# Mutating a nanobody against an S4 domain protein

The target is the RNA-binding S4 domain-containing protein from Opitutae bacterium.

Target sequence: MSLDKVRVDRWLWSVRAYKTRSLATDACKRNWVSVNGNPVKPSREIKCGDLVLFKLGPLKKEVKVVQLLEKRVSAKLVEDYMVDLTPKAAYEEAEKERRILPSVPFGQRLSKGKPSKKERREIEEFFYNHEE

Starting nanobody, numbered sequentially along the chain: QVQLVESGGGLVQAGGSLRLSCAASGFTVSTQDMHWYRQAPGKEREWVAAIVEKKNRKHYADSVKGRFTISRDNAKNTVYLQMNSLKPEDTAVYYCNVDILRDSGVRVTYWGQGTQVTVSS

Folding the sequences together gives this model.
């Protein structure tokens, strides 16, 4: 891949952090997105090694960029582009808020440990759909 | 107390090879995502490679793909960066890095002291 830099809003959409490009752009405008500790404009260019923090409702995701792209990829490929550094507590807090709703994907309070990849995706999809 | 100690740097001619080591203490390398960065004089520190705890996945910066290989030896609690086909632009101080999530939920970033790699033509 020959990309040297890409806009953070486009990258977030590409790795499926937000469902649409407009949502990713709006997240940056709302200061829900930080790069290396600073809130950023949607046009902020990122590079590999950058730490990106973004909100999905109550869930505050932290990821390290390991590969750049500007086209949206399938969910199974997302892990090729980022490393998930999100604290376990952040997932647990988001799960607590999710329990006040009619359905929990697995019908159980899954575990006190680190959630699985599937569990993380379901939490993200739940709160992501709310923001649509 | 977490420590990262890099070694294996040195002076090498272009086209040559070096193997860097990052000896870790205070945590187990197999349970963490481990990274290499480098910083050339007058430039910002740039990411080079990662070995991810999950499925032992490896990632590389485009500038080093095909030439560098990250690996780890869990028995020695050590991460390696094998650098082949070195170029003068690879000249930099190389740093090992880990981000460890504390029980408090606070993420703490650790760096080693760095090891100098100098590639001459």
């Amino acid at each position: 891949m020959s990309l040297d830099k890409v806009r953070v809003d486009r990258w977030l959409w590409s790795v499926r952090a937000y469902k649409t490009r407009s949502l990713a752009t709006d997240a940056c405008k709302r200061n829900w997105v930080s790069v290396n500790g600073n809130p950023v404009k949607p046009s902020r260019e990122i590079k590999c090694g950058d730490l990106v923090l973004f909100k999905l409702g109550p869930l505050k995701k932290e990821v390290k960029v390991v590969q750049l792209l500007e086209k949206r990829v399938s969910a199974k490929l997302v892990e090729d582009y980022m490393v998930d550094l999100t604290p376990k507590a952040a997932y647990e807090e988001a799960e607590k808020e999710r329990r006040i709703l009619p359905s929990v994907p697995f019908g159980q309070r899954l575990s006190k440990g680190k959630p699985s990849k599937k569990e993380r995706r379901e939490i993200e999809e739940f709160f992501y759909n709310h923001e649509e | 107390q977490v420590q990262l100690v890099e070694s294996g740097g040195g002076l090498v001619q272009a086209g040559g090879s070096l193997r860097l080591s990052c000896a870790a203490s205070g945590f187990t390398v197999s349970t963490q995502d481990m990274h290499w960065y480098r910083q050339a004089p007058g430039k910002e520190r740039e990411w080079v490679a990662a070995i991810v705890e999950k499925k032992n996945r490896k990632h590389y910066a485009d500038s080093v793909k095909g030439r560098f290989t990250i690996s780890r030896d869990n028995a020695k609690n050590t991460v390696y960066l094998q650098m082949n086909s070195l170029k003068p632009e690879d000249t930099a101080v190389y740093y090992c890095n880990v981000d460890i999530l504390r029980d408090s939920g606070v993420r703490v970033t650790y760096w080693g002291q760095g090891t100098q790699v100098t590639v001459s033509s």

Every structure and binding outcome here comes from computation, and none has been measured.

## Design 1: Thr109Ser

The binder's Thr109, in CDR3, makes no lasting contact with the target. Would you rate Thr109Ser as positive, negative or null for affinity?

Prediction: Positive, most likely.

Ser109 makes no lasting contact either. Elsewhere, binder Asp62 settles against target Ser2, and binder Arg57 loses its salt bridge to target Asp80. These shifts do not clearly explain the gain. Thr109Ser is carried forward as the working design.

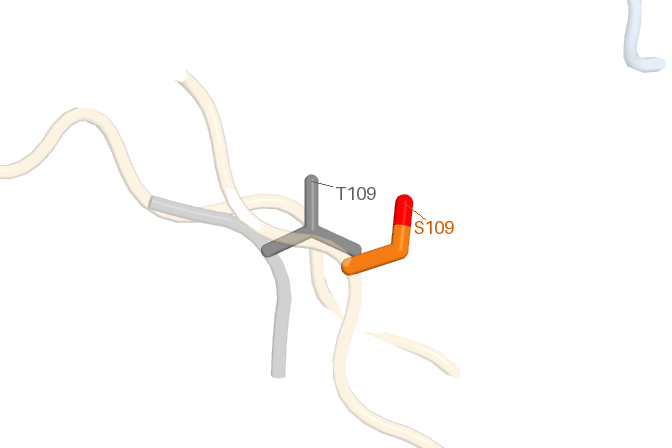
Thr109Ser, with the old side chain gray and the new one orange; target residues, blue in other close-ups, are too distant to appear. The close-ups each come from a single predicted structure, whose polar contacts are dashed; the text counts only contacts that most of the models share.

## Design 2: Asp33Ser and Arg102Glu

Asp33 in CDR1 only grazes target Val83 and Leu85, while Arg102 in CDR3 has no steady partner. Up, down or flat: where do Asp33Ser and Arg102Glu take binding?

Prediction: Up, by a large margin.

Contacts at both positions stay as they were, but binder Arg57 regains its salt bridge to target Asp80. Removing a carboxylate beside hydrophobic residues may help, although neither mutation can be credited alone. Both join the working design.

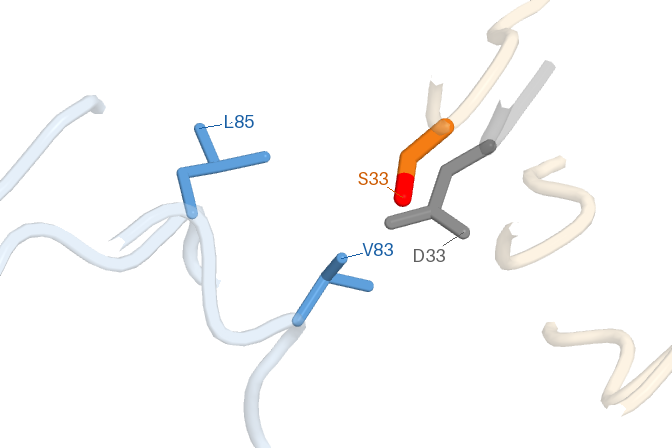
Asp33Ser beside target Val83 and Leu85.

## Design 3: Arg107Asp

Arg107 in CDR3 forms a salt bridge with target Glu62 and lies against target Leu85, hydrogen-bonding to its backbone. Does the Arg107Asp variant bind more tightly than the working design?

Prediction: No, binding is far weaker.

The variant cannot be placed reliably on the target. Aspartate probably fails because it cannot donate the hydrogen bond and would confront Glu62 with a like charge. Arg107 stays.

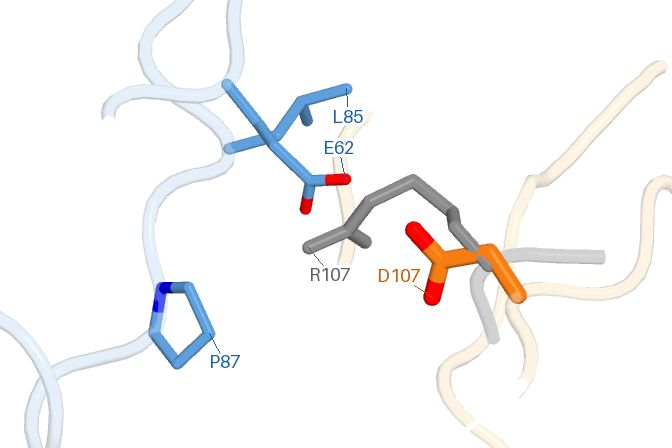
Arg107Asp laid onto the earlier design's pose, with target Glu62, Leu85 and Pro87.

## Design 4: Lys55Thr

Lys55 sits in CDR2 without a stable hold on the target. Does Lys55Thr leave affinity intact?

Prediction: Yes, affinity is about the same.

Threonine finds no partner either, which suggests that the lysine's charge and length matter little here. With nothing gained, the working design keeps Lys55.

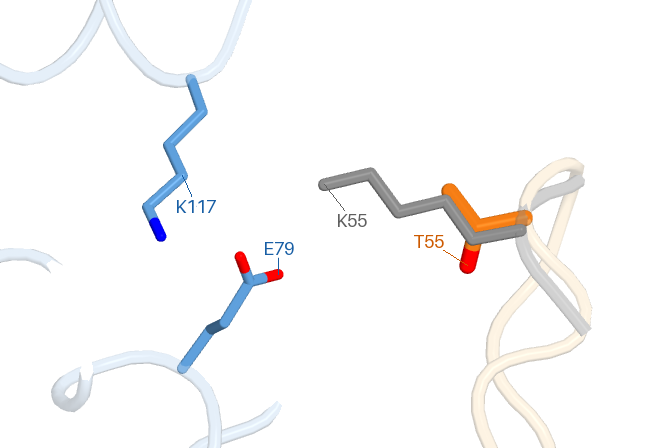
Lys55Thr with target Glu79 and Lys117.

## Design 5: Arg57Asn

Arg57 in CDR2 forms salt bridges with target Glu79 and Asp80, both in a helix. Does the Arg57Asn variant outperform the working design?

Prediction: No, it underperforms badly.

Asn57 merely brushes Glu79. A shorter, neutral side chain cannot pair charges with this acidic patch, which likely accounts for the loss. Arg57 is retained.

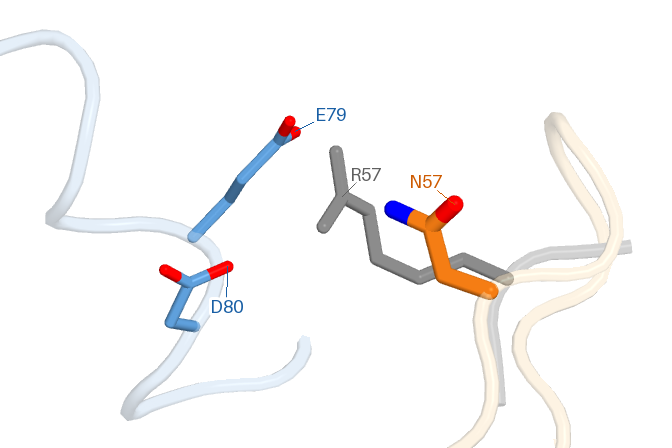
Arg57Asn with target Glu79 and Asp80.

## Design 6: Ser104Gly

Ser104 in CDR3 has no persistent contact with the target. Is Ser104Gly positive, negative or null for affinity?

Prediction: Negative, most likely.

Glycine has no such contact either, so the interface offers no explanation. It may make the loop more flexible and costlier to order on binding. The serine stays.

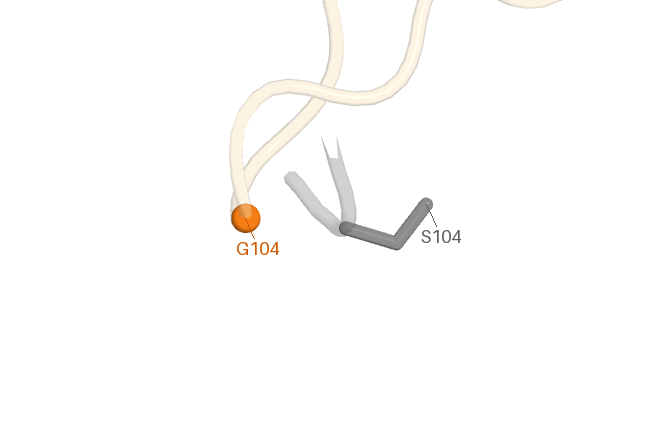
Ser104Gly, with no target residue near enough to draw.

## Design 7: Arg107Asn and Ser109Val

In CDR3, Arg107 engages target Glu62 and Leu85, while Ser109 has no regular partner. Do Arg107Asn and Ser109Val send binding up, send it down or leave it flat?

Prediction: Down, sharply.

No dependable bound structure emerges. Losing the arginine's charge and reach is a plausible cause, given Arg107Asp, but the valine may contribute. Neither mutation is kept.

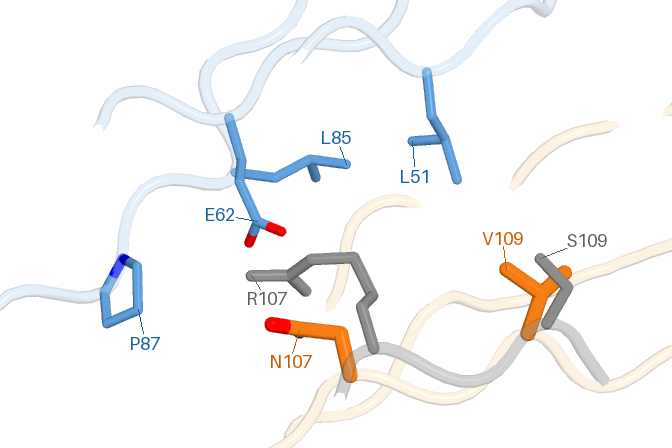
Arg107Asn and Ser109Val laid onto the earlier design's pose, with target Leu51, Glu62, Leu85 and Pro87.

## Design 8: Val52Ser

Val52 in CDR2 rests against Val83 on a target strand. Does the Val52Ser variant hold the target more tightly than the working design?

Prediction: Yes, it binds more tightly.

Ser52 scarcely reaches Val83, so added contact does not explain the gain. Perhaps a smaller, polar side chain lets its neighbours sit more comfortably. Val52Ser enters the working design.

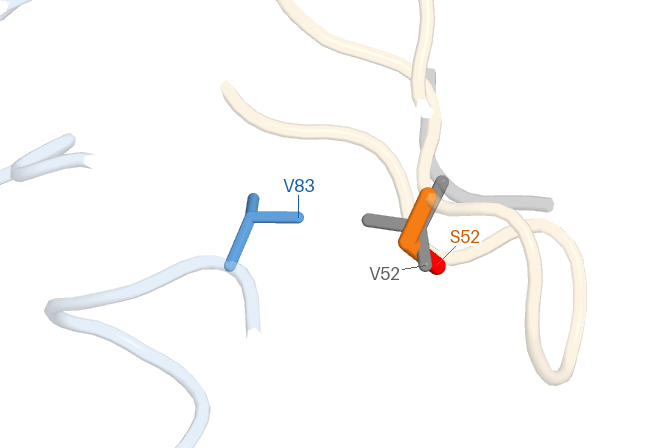
Val52Ser beside target Val83.

## Design 9: Asn97Asp

Asn97 in CDR3 hydrogen-bonds to Lys64 on a target strand. Is affinity preserved with Asn97Asp?

Prediction: No, it drops steeply.

Asp97 does form a salt bridge with Lys64, but packing is lost between binder Asp99 and target Leu51, and between binder Arg107 and target Glu62. Asp99 already pairs with Lys64, so another carboxylate may crowd like charges together and unsettle the loop. Asn97 remains.

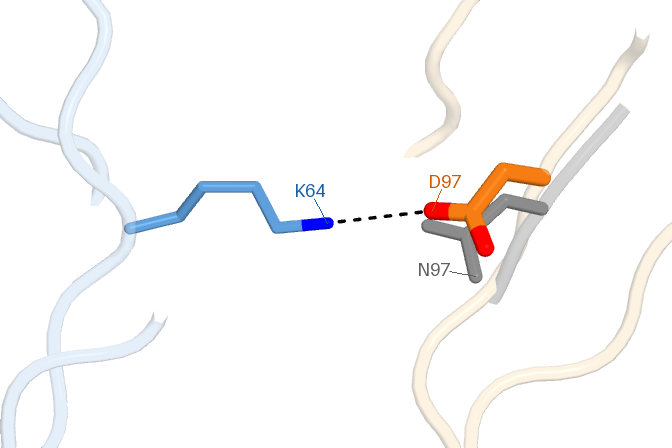
Asn97Asp with target Lys64.

## Design 10: His59Met

His59 in CDR2 nestles against target Val66 and Asp80. Does the His59Met variant outperform the working design at binding?

Prediction: No, it falls far short.

Met59 keeps the Val66 contact but trades Asp80 for target Val83. Histidine's polar ring probably suits this border between hydrophobic and acidic surfaces better than a flexible, nonpolar chain. His59 is kept.

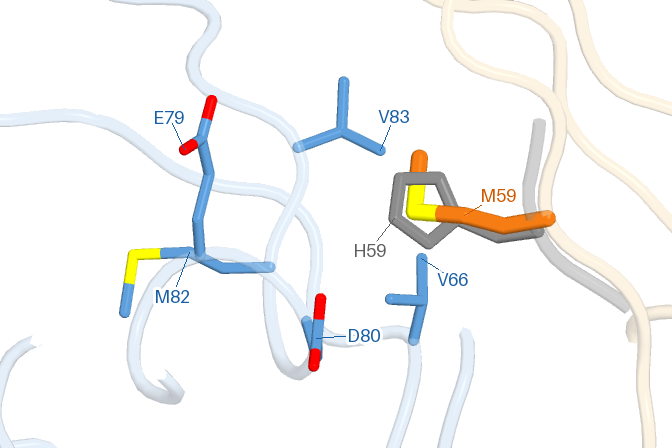
His59Met among target Val66, Glu79, Asp80, Met82 and Val83.

## Design 11: Leu101His and Arg107Ser

In CDR3, Leu101 leans on Pro87 in a target loop. Arg107 lies across target Leu51, Glu62 and Leu85, with its salt bridge and backbone hydrogen bond in place. Would you rate Leu101His plus Arg107Ser as positive, negative or null?

Prediction: Negative, most likely.

His101 still touches Pro87, and both new residues hydrogen-bond to Glu62. These bonds apparently cannot replace the arginine's contacts, and binder Asp99 also loses its packing against Leu51. The mutations' separate effects are unknown, and both are set aside.

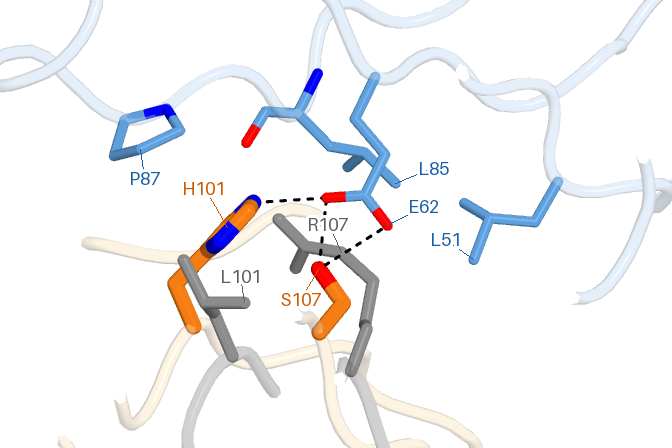
Leu101His and Arg107Ser with target Leu51, Glu62, Leu85 and Pro87.

## Design 12: Ser33Gly and Leu101Tyr

Ser33 in CDR1 skims target Val83 and Leu85, and Leu101 in CDR3 meets target Pro87. Up, down or flat: how do Ser33Gly and Leu101Tyr affect binding?

Prediction: Down, by a long way.

The modelled complex is too uncertain for its contacts to be read. Glycine could loosen CDR1, or tyrosine could be too bulky, and this pair alone cannot tell us which. The working design is unchanged.

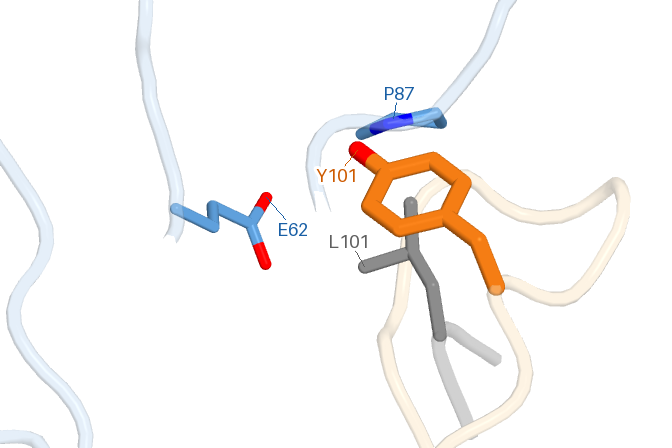
Leu101Tyr from the double mutant, with target Glu62 and Pro87.

## Design 13: Leu101Tyr

Now only Leu101, the partner of target Pro87, changes. Does the Leu101Tyr variant bind more tightly than the working design?

Prediction: No, binding is weaker.

Tyr101 still meets Pro87. Binder Asp99 shifts its packing from target Leu51 to Leu85, binder Arg107 loses packing with target Glu62, and binder Asp62 gains a hydrogen bond to target Ser2. The larger ring may displace CDR3. The milder loss here suggests that Ser33Gly added harm in the preceding pair. Leu101 stays.

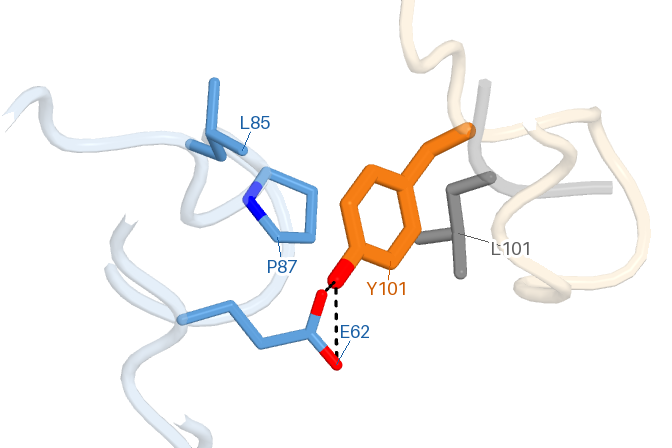
Leu101Tyr with target Glu62, Leu85 and Pro87.

## Design 14: Asp99Leu

Asp99 in CDR3 touches target Leu51 and forms a salt bridge with target Lys64. Does Asp99Leu leave affinity intact?

Prediction: No, affinity falls heavily.

No convincing binding arrangement is found. Leucine might suit Leu51, but it would deprive Lys64 of its countercharge, which is probably the greater cost. Asp99 is retained.

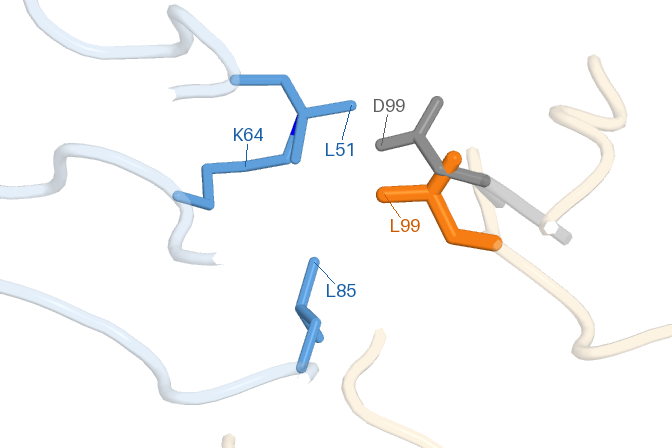
Asp99Leu with target Leu51, Lys64 and Leu85.

## Design 15: Ser52Met and Asn97Gln

Ser52 in CDR2 lightly touches target Val83, and Asn97 in CDR3 hydrogen-bonds to target Lys64. Does a variant with Ser52Met and Asn97Gln outperform the working design?

Prediction: No, it does much worse.

Met52 presses against Val83 and Gln97 keeps the hydrogen bond, but the binder shifts on the target. Binder Arg57 loses packing with target Glu79, and binder Asp99 exchanges target Leu51 for Leu85. Either longer side chain, or both, may push the surfaces out of register. Neither is adopted.

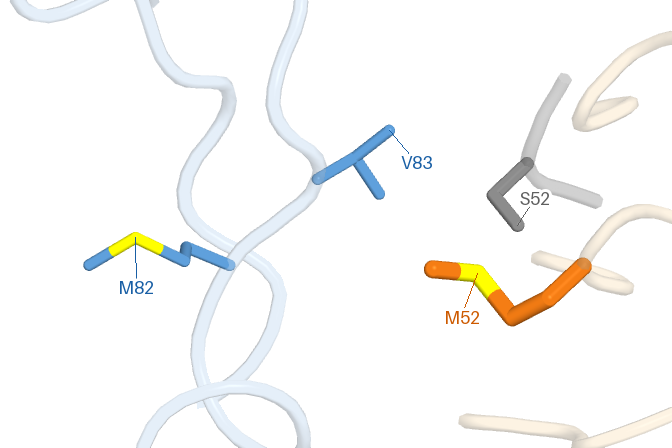
Ser52Met beside target Met82 and Val83.

## What this target wants from a binder

The best design is Design 8, carrying Asp33Ser, Val52Ser, Arg102Glu and Thr109Ser. It is predicted to bind far better than the starting nanobody.

Final sequence: QVQLVESGGGLVQAGGSLRLSCAASGFTVSTQSMHWYRQAPGKEREWVAAISEKKNRKHYADSVKGRFTISRDNAKNTVYLQMNSLKPEDTAVYYCNVDILEDSGVRVSYWGQGTQVTVSS

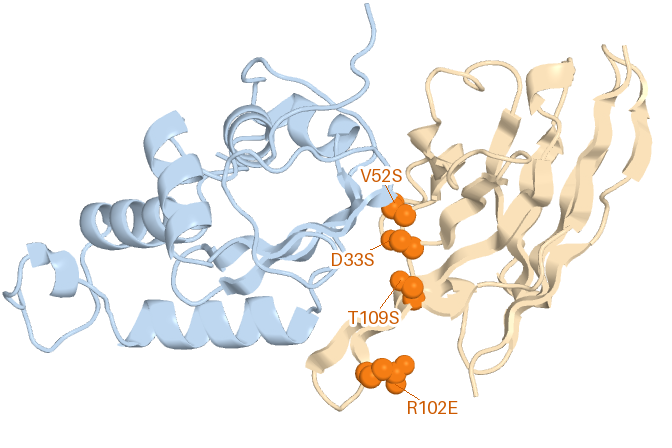
The final complex, with the target pale blue, the binder pale orange and the side chains that differ from the start as orange spheres.

The predictions favor well-placed complementary charges: binder Arg57 for target Glu79 and Asp80, Arg107 for target Glu62 and the Leu85 backbone, and Asp99 for target Lys64. Beside that lysine they prefer the neutral amide of binder Asn97 to another acid.

For packing, they favor binder His59 against target Val66 and Asp80, and Leu101 against target Pro87. Other modelled contacts are untested by mutation: binder His35 touches target Lys64, framework Tyr37 hydrogen-bonds to that lysine and the backbone of target Gly49, and framework Trp47 covers target Cys48, Gly49 and Val66.

The predicted gains come from around this core, with serines at binder positions 52 and 109 and the combination of Ser33 and Glu102. The predictions argue against removing the paired charges, adding bulk at 101 or at 52 and 97 together, and putting glycine at 104 or, probably, 33. They favor preserving the existing fit over adding a salt bridge or hydrophobic contact that disturbs its neighbours.